# Substitutions in a minibinder against adenylate kinase isoenzyme 1

Target, adenylate kinase isoenzyme 1: LRLKLKLASVSGQGFHMPTTGTQCEKIVQKYGYTHLSTGDLLRAEVSSGSARGKMLSEIMEKGQLVPLETVLDMLRDAMVAKVDTSKGFLIDGYPREVKQGEEFERKIGQPTLLLYVDAGPETMTKRLLKRGETSGRVDDNEETIKKRLETYYKATEPVIAFYEKRGIVRKVNAEGSVDDVFSQVCTHLDTLK

Starting binder: GIEERFIALLAEIKRRGLDVDEAIDAFYMFMVELDEELGDVEEAAIMFNYNSQQLELFLPYNQ

A model of the two together, with the target as the first chain:
Amino acid sequence: LRLKLKLASVSGQGFHMPTTGTQCEKIVQKYGYTHLSTGDLLRAEVSSGSARGKMLSEIMEKGQLVPLETVLDMLRDAMVAKVDTSKGFLIDGYPREVKQGEEFERKIGQPTLLLYVDAGPETMTKRLLKRGETSGRVDDNEETIKKRLETYYKATEPVIAFYEKRGIVRKVNAEGSVDDVFSQVCTHLDTLK
Amino acid sequence: GIEERFIALLAEIKRRGLDVDEAIDAFYMFMVELDEELGDVEEAAIMFNYNSQQLELFLPYNQ
């Protein structure tokens, strides 16, 4: 599968990085890649009425955790289904840890490029404080939020190191505007043949 | 264990009808509490990544 076309994986620090989704939309618009979102695949599988979709629906109705190996299988199946017509694949939402990266390589192959979209803990602290003001929650002060985010940024280091050993990481600074971030993304994607 | 506690958080999010922002806030408070209980920063970071990924899958179906 990795031999067919470009396989880019987009990873960011947690799901409160909304620019990751926006960047995926812009990438698809400009480059025409097949966007494979783990969330979209899950929803499509459930809607299909397949045996797997029925199992997943029951799991989610019971409030149980989604088997992430099943998500990987859905990614592989979707890639196989589109491999002959796709200009390339953009994977969104998988992997998020080293074990998942190892499983991805085993079942699918090594990505051509991993775009790591990252805003530093200071920027993320501001975004979380702004969101907390809107929600009306009583929050910890800025220093406490910042300290906790710095702790959680350490969680990304093993995943990035895993892919850096393979030479495919491209870091994107998400501290600028959506257009500034996309300009950096384009610089990296334009290097793919 | 931790997984069971996280599943209980997801149930609470659904029961209260929390929107995306409220659910994320609840998740961070859960992780703050878990981090204080865990003595290992690396373990807390691993649990953060796994639980956040699960939350991302959960929210579209339950919000």

All structures and outcomes here are computed rather than measured, so every effect on binding is a prediction.

## 1. A45→S

Q: The starting binder is the first template, the running best against which variants are compared. It has no reliable pose, so its contacts are unknown. What does A45→S, in binder helix 3, do?

A: The calculation disfavors it. The pose stays uncertain, leaving no contacts to explain why.

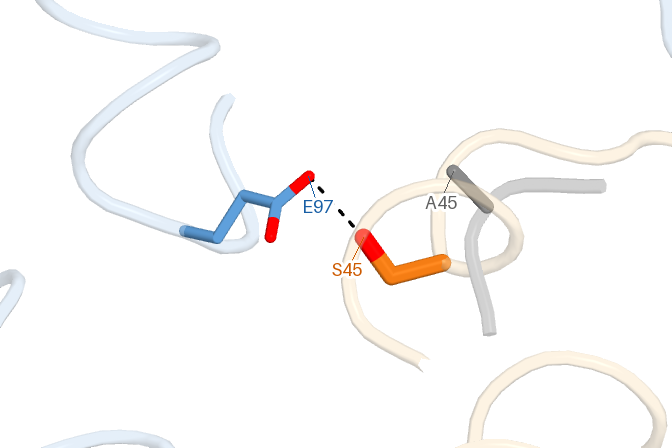
A45→S near target E97, with the old binder laid onto the new pose, the old side chain gray, the new one orange and target residues blue. These views use one predicted model apiece and draw its polar contacts as dashes; some don't hold up in repeat predictions, and the text doesn't count them.

## 2. F27→R and F48→S

Q: Neither phenylalanine has known contacts. How do F27→R in helix 2 and F48→S in helix 3 fare together?

A: The pair is disfavored. No dependable pose emerges, and neither substitution can be blamed alone.

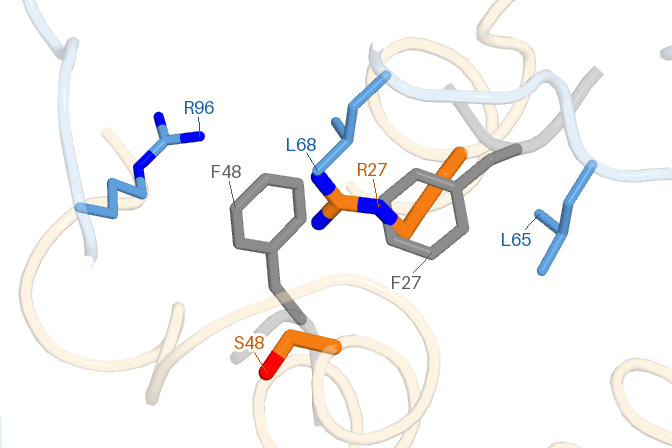
F27→R and F48→S with target L65, L68 and R96, the old binder laid onto the new pose.

## 3. A44→L

Q: Binder A44, in helix 3, has no assignable partner. What follows from enlarging it with A44→L?

A: This variant is disfavored, and its placement on the target remains unresolved.

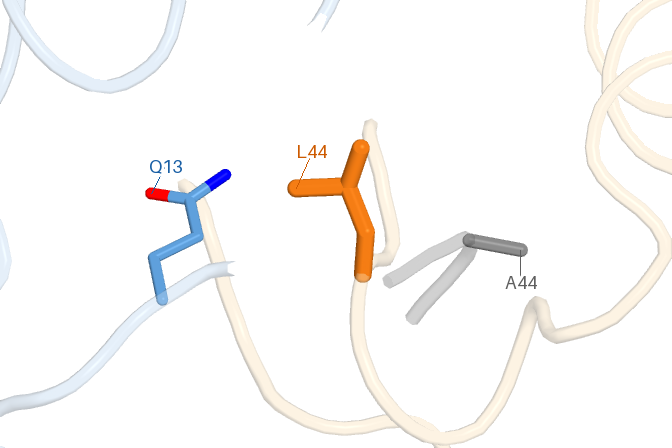
A44→L near target Q13, the old binder laid onto the new pose.

## 4. F48→I

Q: F48→I trades a ring with unknown contacts for a branched hydrophobic side chain. How does it compare?

A: It is disfavored by the calculation, with no trustworthy pose to suggest a cause.

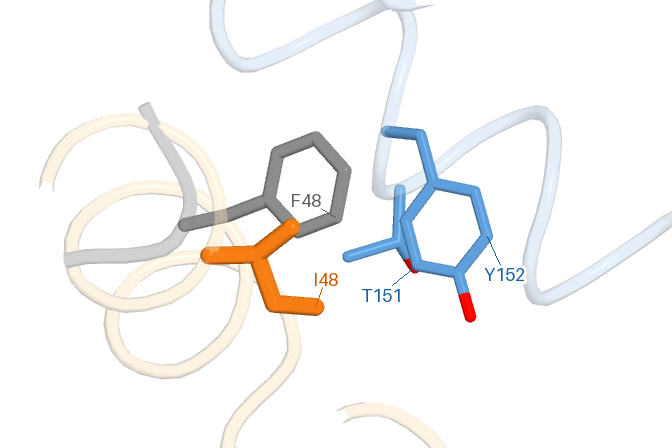
F48→I with target T151 and Y152.

## 5. A45→K

Q: What if A45→K puts a long, positive side chain at this still unplaced position?

A: Like serine, lysine is disfavored. The binding mode stays undefined.

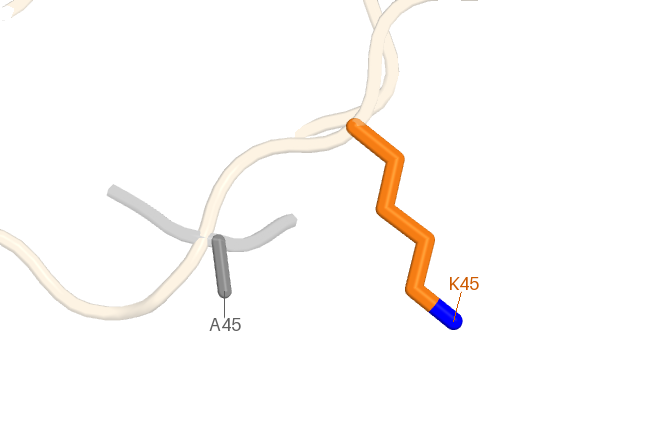
A45→K, the old binder laid onto the new pose, with no target residue close enough to draw.

## 6. F48→W

Q: With the partners of binder F48 still unknown, how does the larger ring of F48→W fare?

A: The calculation disfavors tryptophan too, again without settling on a pose.

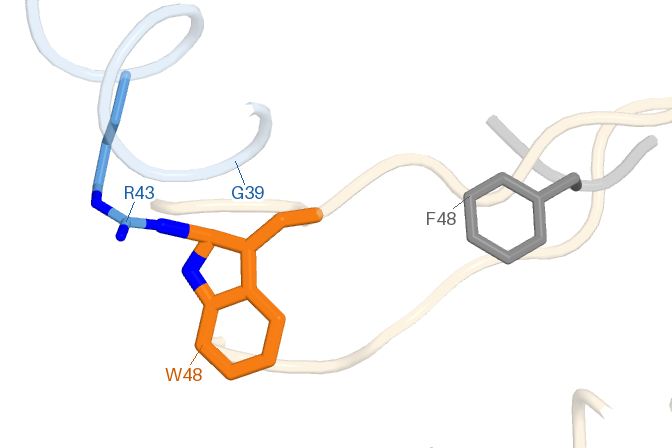
F48→W with target G39 and R43, the old binder laid onto the new pose.

## 7. V32→Q

Q: Binder V32, in helix 2, has no established contacts. What does the polar substitution V32→Q do?

A: It is disfavored, and the docking is too uncertain to interpret. The starting binder remains the template.

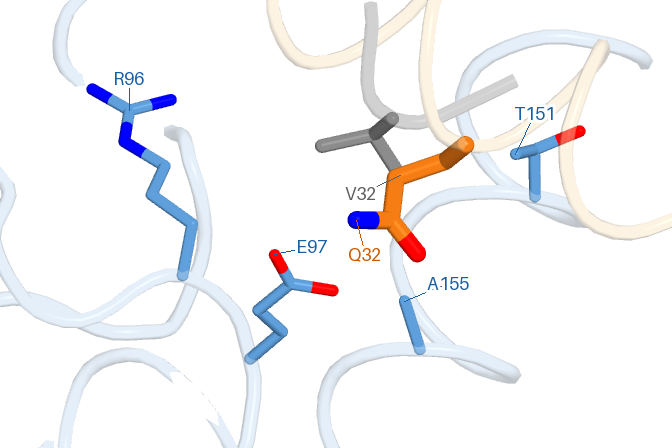
V32→Q with target R96, E97, T151 and A155, the old binder laid onto the new pose.

## 8. P60→A

Q: Binder P60 lies near the end of helix 3, its partners unknown. What is the effect of P60→A?

A: The calculation strongly favors it, and this variant becomes the template. A defined pose appears, with A60 resting against target G39 and its backbone hydrogen-bonding to target R43. Proline disrupts helices, so alanine probably lets this turn take a shape that fits the target.

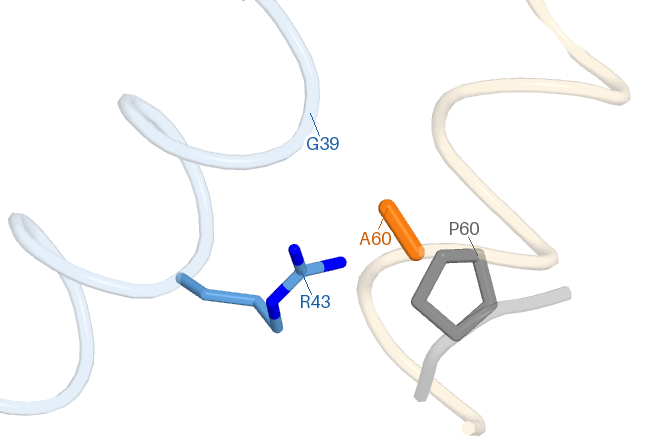
P60→A with target G39 and R43.

## 9. F48→V and A60→Y

Q: Binder F48 now touches target T151, Y152 and A155, while A60 meets target G39 and R43. How do F48→V and A60→Y fare?

A: They are strongly disfavored, and the pose becomes unreliable again. Valine may underfill the ring's space, or tyrosine may crowd target G39, but the effects cannot be separated.

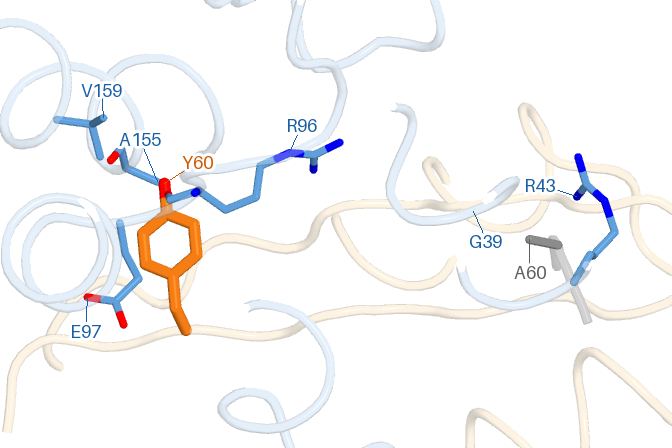
A60→Y, the variant laid onto the earlier pose, with target residues including G39 and R43.

## 10. A45→S

Q: In this template, binder A45 sits against target A155. What does A45→S do here?

A: Serine is strongly disfavored by the calculation. The defined pose is lost, perhaps because this version of the interface accommodates a hydroxyl poorly.

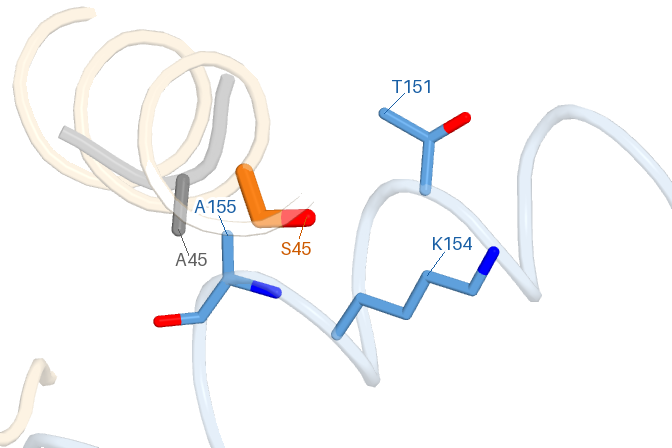
A45→S with target T151, K154 and A155, the variant laid onto the earlier pose.

## 11. I24→T and A60→G

Q: Binder I24, in helix 2, makes no consistent contact, while A60 meets target G39 and R43. What comes of I24→T with A60→G?

A: The combination is strongly disfavored. G60 keeps the backbone bond to target R43 but loses the packing against G39. Binder T24 reaches target F15 and H16, and binder V41 and F58 pick up target K154 and M60, respectively. Glycine's flexibility and missing methyl may outweigh these gains, although threonine could also contribute to the result.

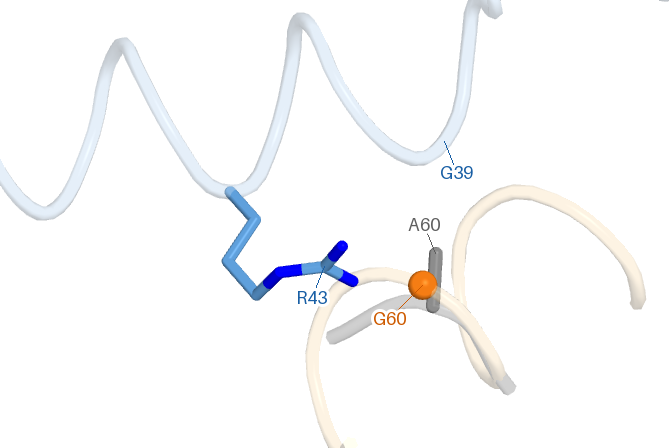
A60→G with target G39 and R43.

## 12. M29→D and N49→G

Q: Binder M29, in helix 2, grazes target D139 and R148. N49, in helix 3, contacts target R96, E97 and A155, hydrogen-bonding to the backbones of R96 and A155. How do M29→D and N49→G fare?

A: The calculation favors the pair, and both enter the template. D29 forms a salt bridge with target R148, while G49 only brushes target R96, E97 and Q100. Binder Q53 trades its hydrogen bond with target Q100 for one with T38 and leaves L68. Binder D25 and I46 gain target R148 and K99, respectively, and binder F6 loses target L65. The charge pairing may help, as may the room glycine leaves for helix 3 to settle, but neither substitution is tested alone.

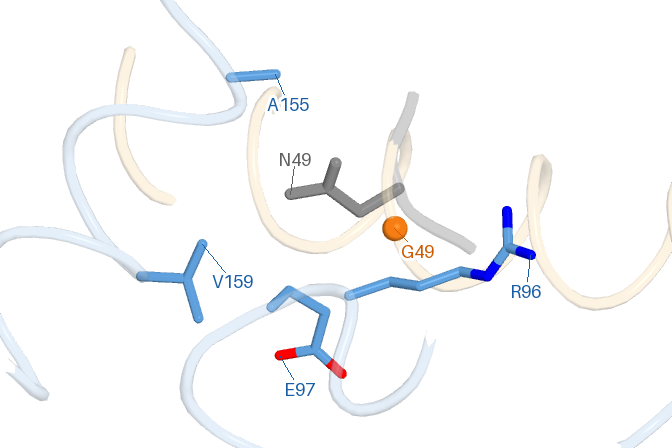
N49→G with target R96, E97, A155 and V159.

## 13. I24→Y

Q: Binder I24 now lies against target F15 and H16. What does I24→Y change?

A: The calculation is about neutral, so isoleucine stays. Y24 touches only target H16. Binder F6 and Q53 regain target L65 and L68, while binder E56 loses a hydrogen bond to the target G39 backbone. These shifts may cancel.

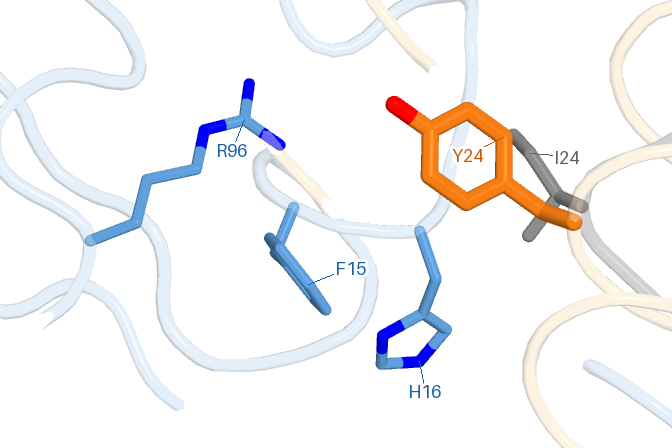
I24→Y with target F15, H16 and R96.

## 14. A45→S

Q: Binder A45 now contacts target A155 and P158. How does A45→S fare in this setting?

A: It is neither favored nor disfavored, and alanine is retained. Serine keeps both contacts and hydrogen-bonds to the backbone of target A155. That bond may repay the cost of burying a hydroxyl, which the earlier templates perhaps cannot do.

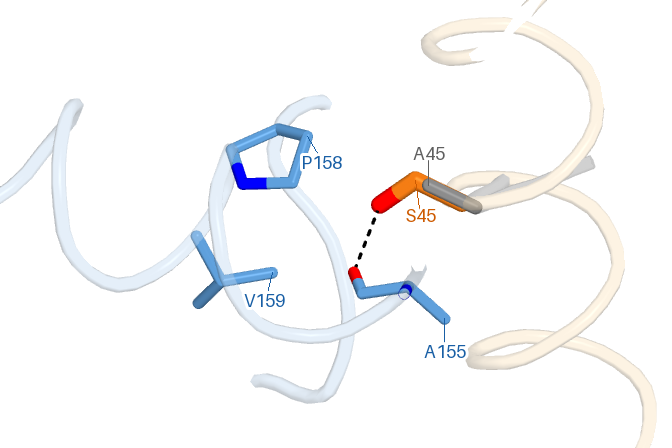
A45→S with target A155, P158 and V159.

## 15. A44→L

Q: Binder A44 has no persistent contact with the target. What does A44→L do in the current template?

A: Leucine is favored by the calculation and carried forward. It reaches target T151, K154 and A155. Binder D35 also gains packing against T151 and K154 and a hydrogen bond to T151, which binder F48 no longer touches. Leucine probably fills a gap beside this target helix. It is disfavored in variant 3, so the benefit seems to require an established pose.

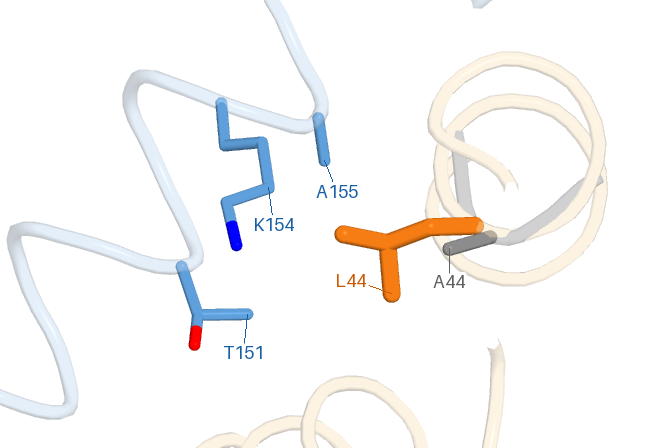
A44→L with target T151, K154 and A155.

## 16. L57→F

Q: Binder L57, in helix 3, occupies a mostly hydrophobic patch formed by target T38, L42, V66 and V71. What happens with L57→F?

A: The calculation has no clear preference, and leucine stays. The ring meets the same residues, so its extra bulk apparently adds little. Binder E56 gains packing against target G39, while binder Q53 loses packing against target T38.

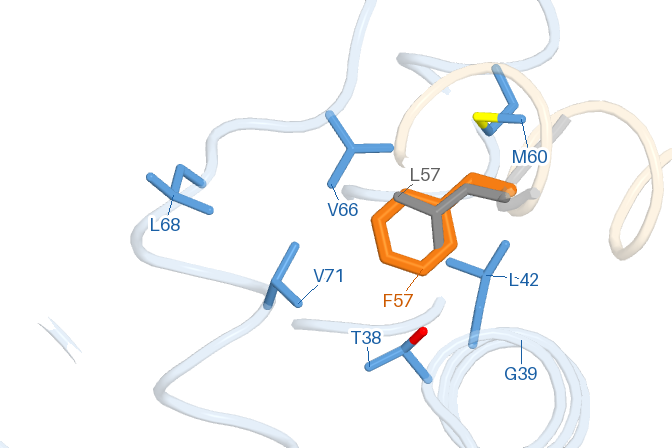
L57→F with target residues including T38, L42, V66 and V71.

## 17. L57→M

Q: How does L57→M, with its more flexible side chain, fare on that same patch?

A: It comes out about level, leaving the template unchanged. Methionine keeps leucine's partners, suggesting that the patch accepts several hydrophobic shapes. Binder Q53 gives up target L68 and its bond to T38 for Y94 and a bond to Q100, and binder E56 gains packing against target G39.

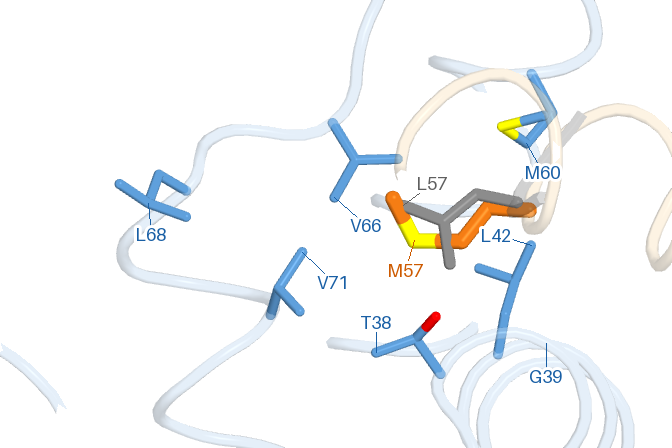
L57→M with target residues including T38, L42, V66 and V71.

## 18. L44→S

Q: Binder L44 rests against target T151, K154 and A155. What is the effect of L44→S?

A: The calculation disfavors serine, so leucine remains. S44 makes no lasting contact, binder D35 loses target T151, and binder Q53 loses target L68. Binder F48 and E56 gain packing against target T151 and R96, respectively, apparently too little to compensate. Like alanine, serine seems too short to span the gap.

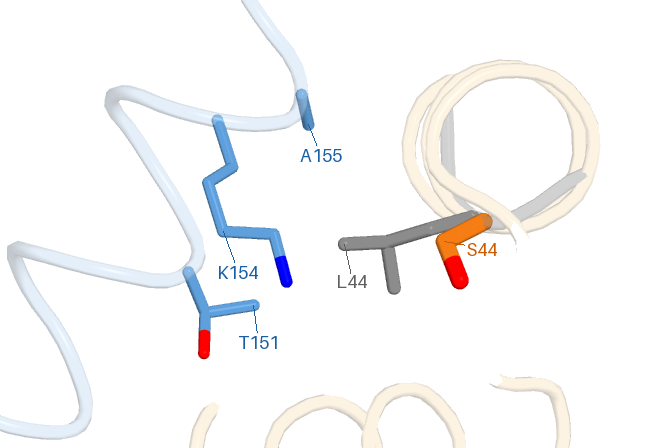
L44→S with target T151, K154 and A155.

## What this target wants from a binder

The best design is variant 15, which carries M29→D, A44→L, N49→G and P60→A. It is strongly favored over the start, and its interface is predicted with confidence.

Final binder: GIEERFIALLAEIKRRGLDVDEAIDAFYDFMVELDEELGDVEELAIMFGYNSQQLELFLAYNQ

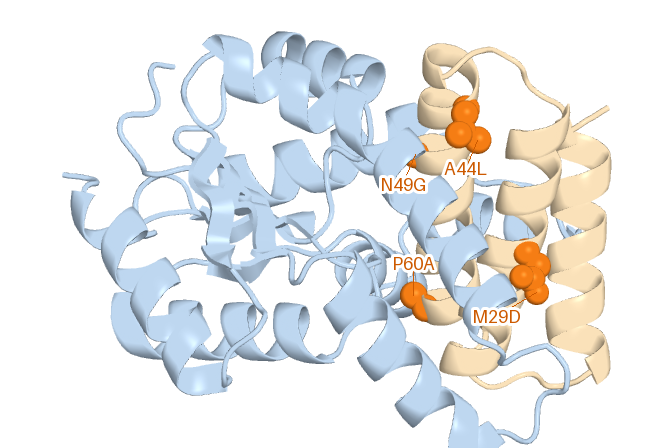
The final complex, with the target pale blue, the binder pale orange and side chains that differ from the start as orange spheres.

Along binder helix 3, the predictions favor a small, helix-forming alanine at 60 beside target G39 and R43. Position 57 takes leucine, phenylalanine or methionine about equally against target L42, V66 and V71. Once the pose is established, leucine is preferred at 44, joining binder A45 and F48 around target A155. Binder Q53 and E56 add modelled polar contacts with target T38 and R96, though neither is varied.

On helix 2, the favored design presents acids to a basic surface: binder D21, D25 and D29 face the cluster of target R131, R137 and R148. The support for D29 comes only jointly with glycine at 49.

The predictions argue against proline at 60, short side chains at 44 in the final pose, and the paired substitutions that put glycine or tyrosine at 60. Every variant replacing F48 is disfavored, although none has a reliable pose, and serine at 45 is at best neutral.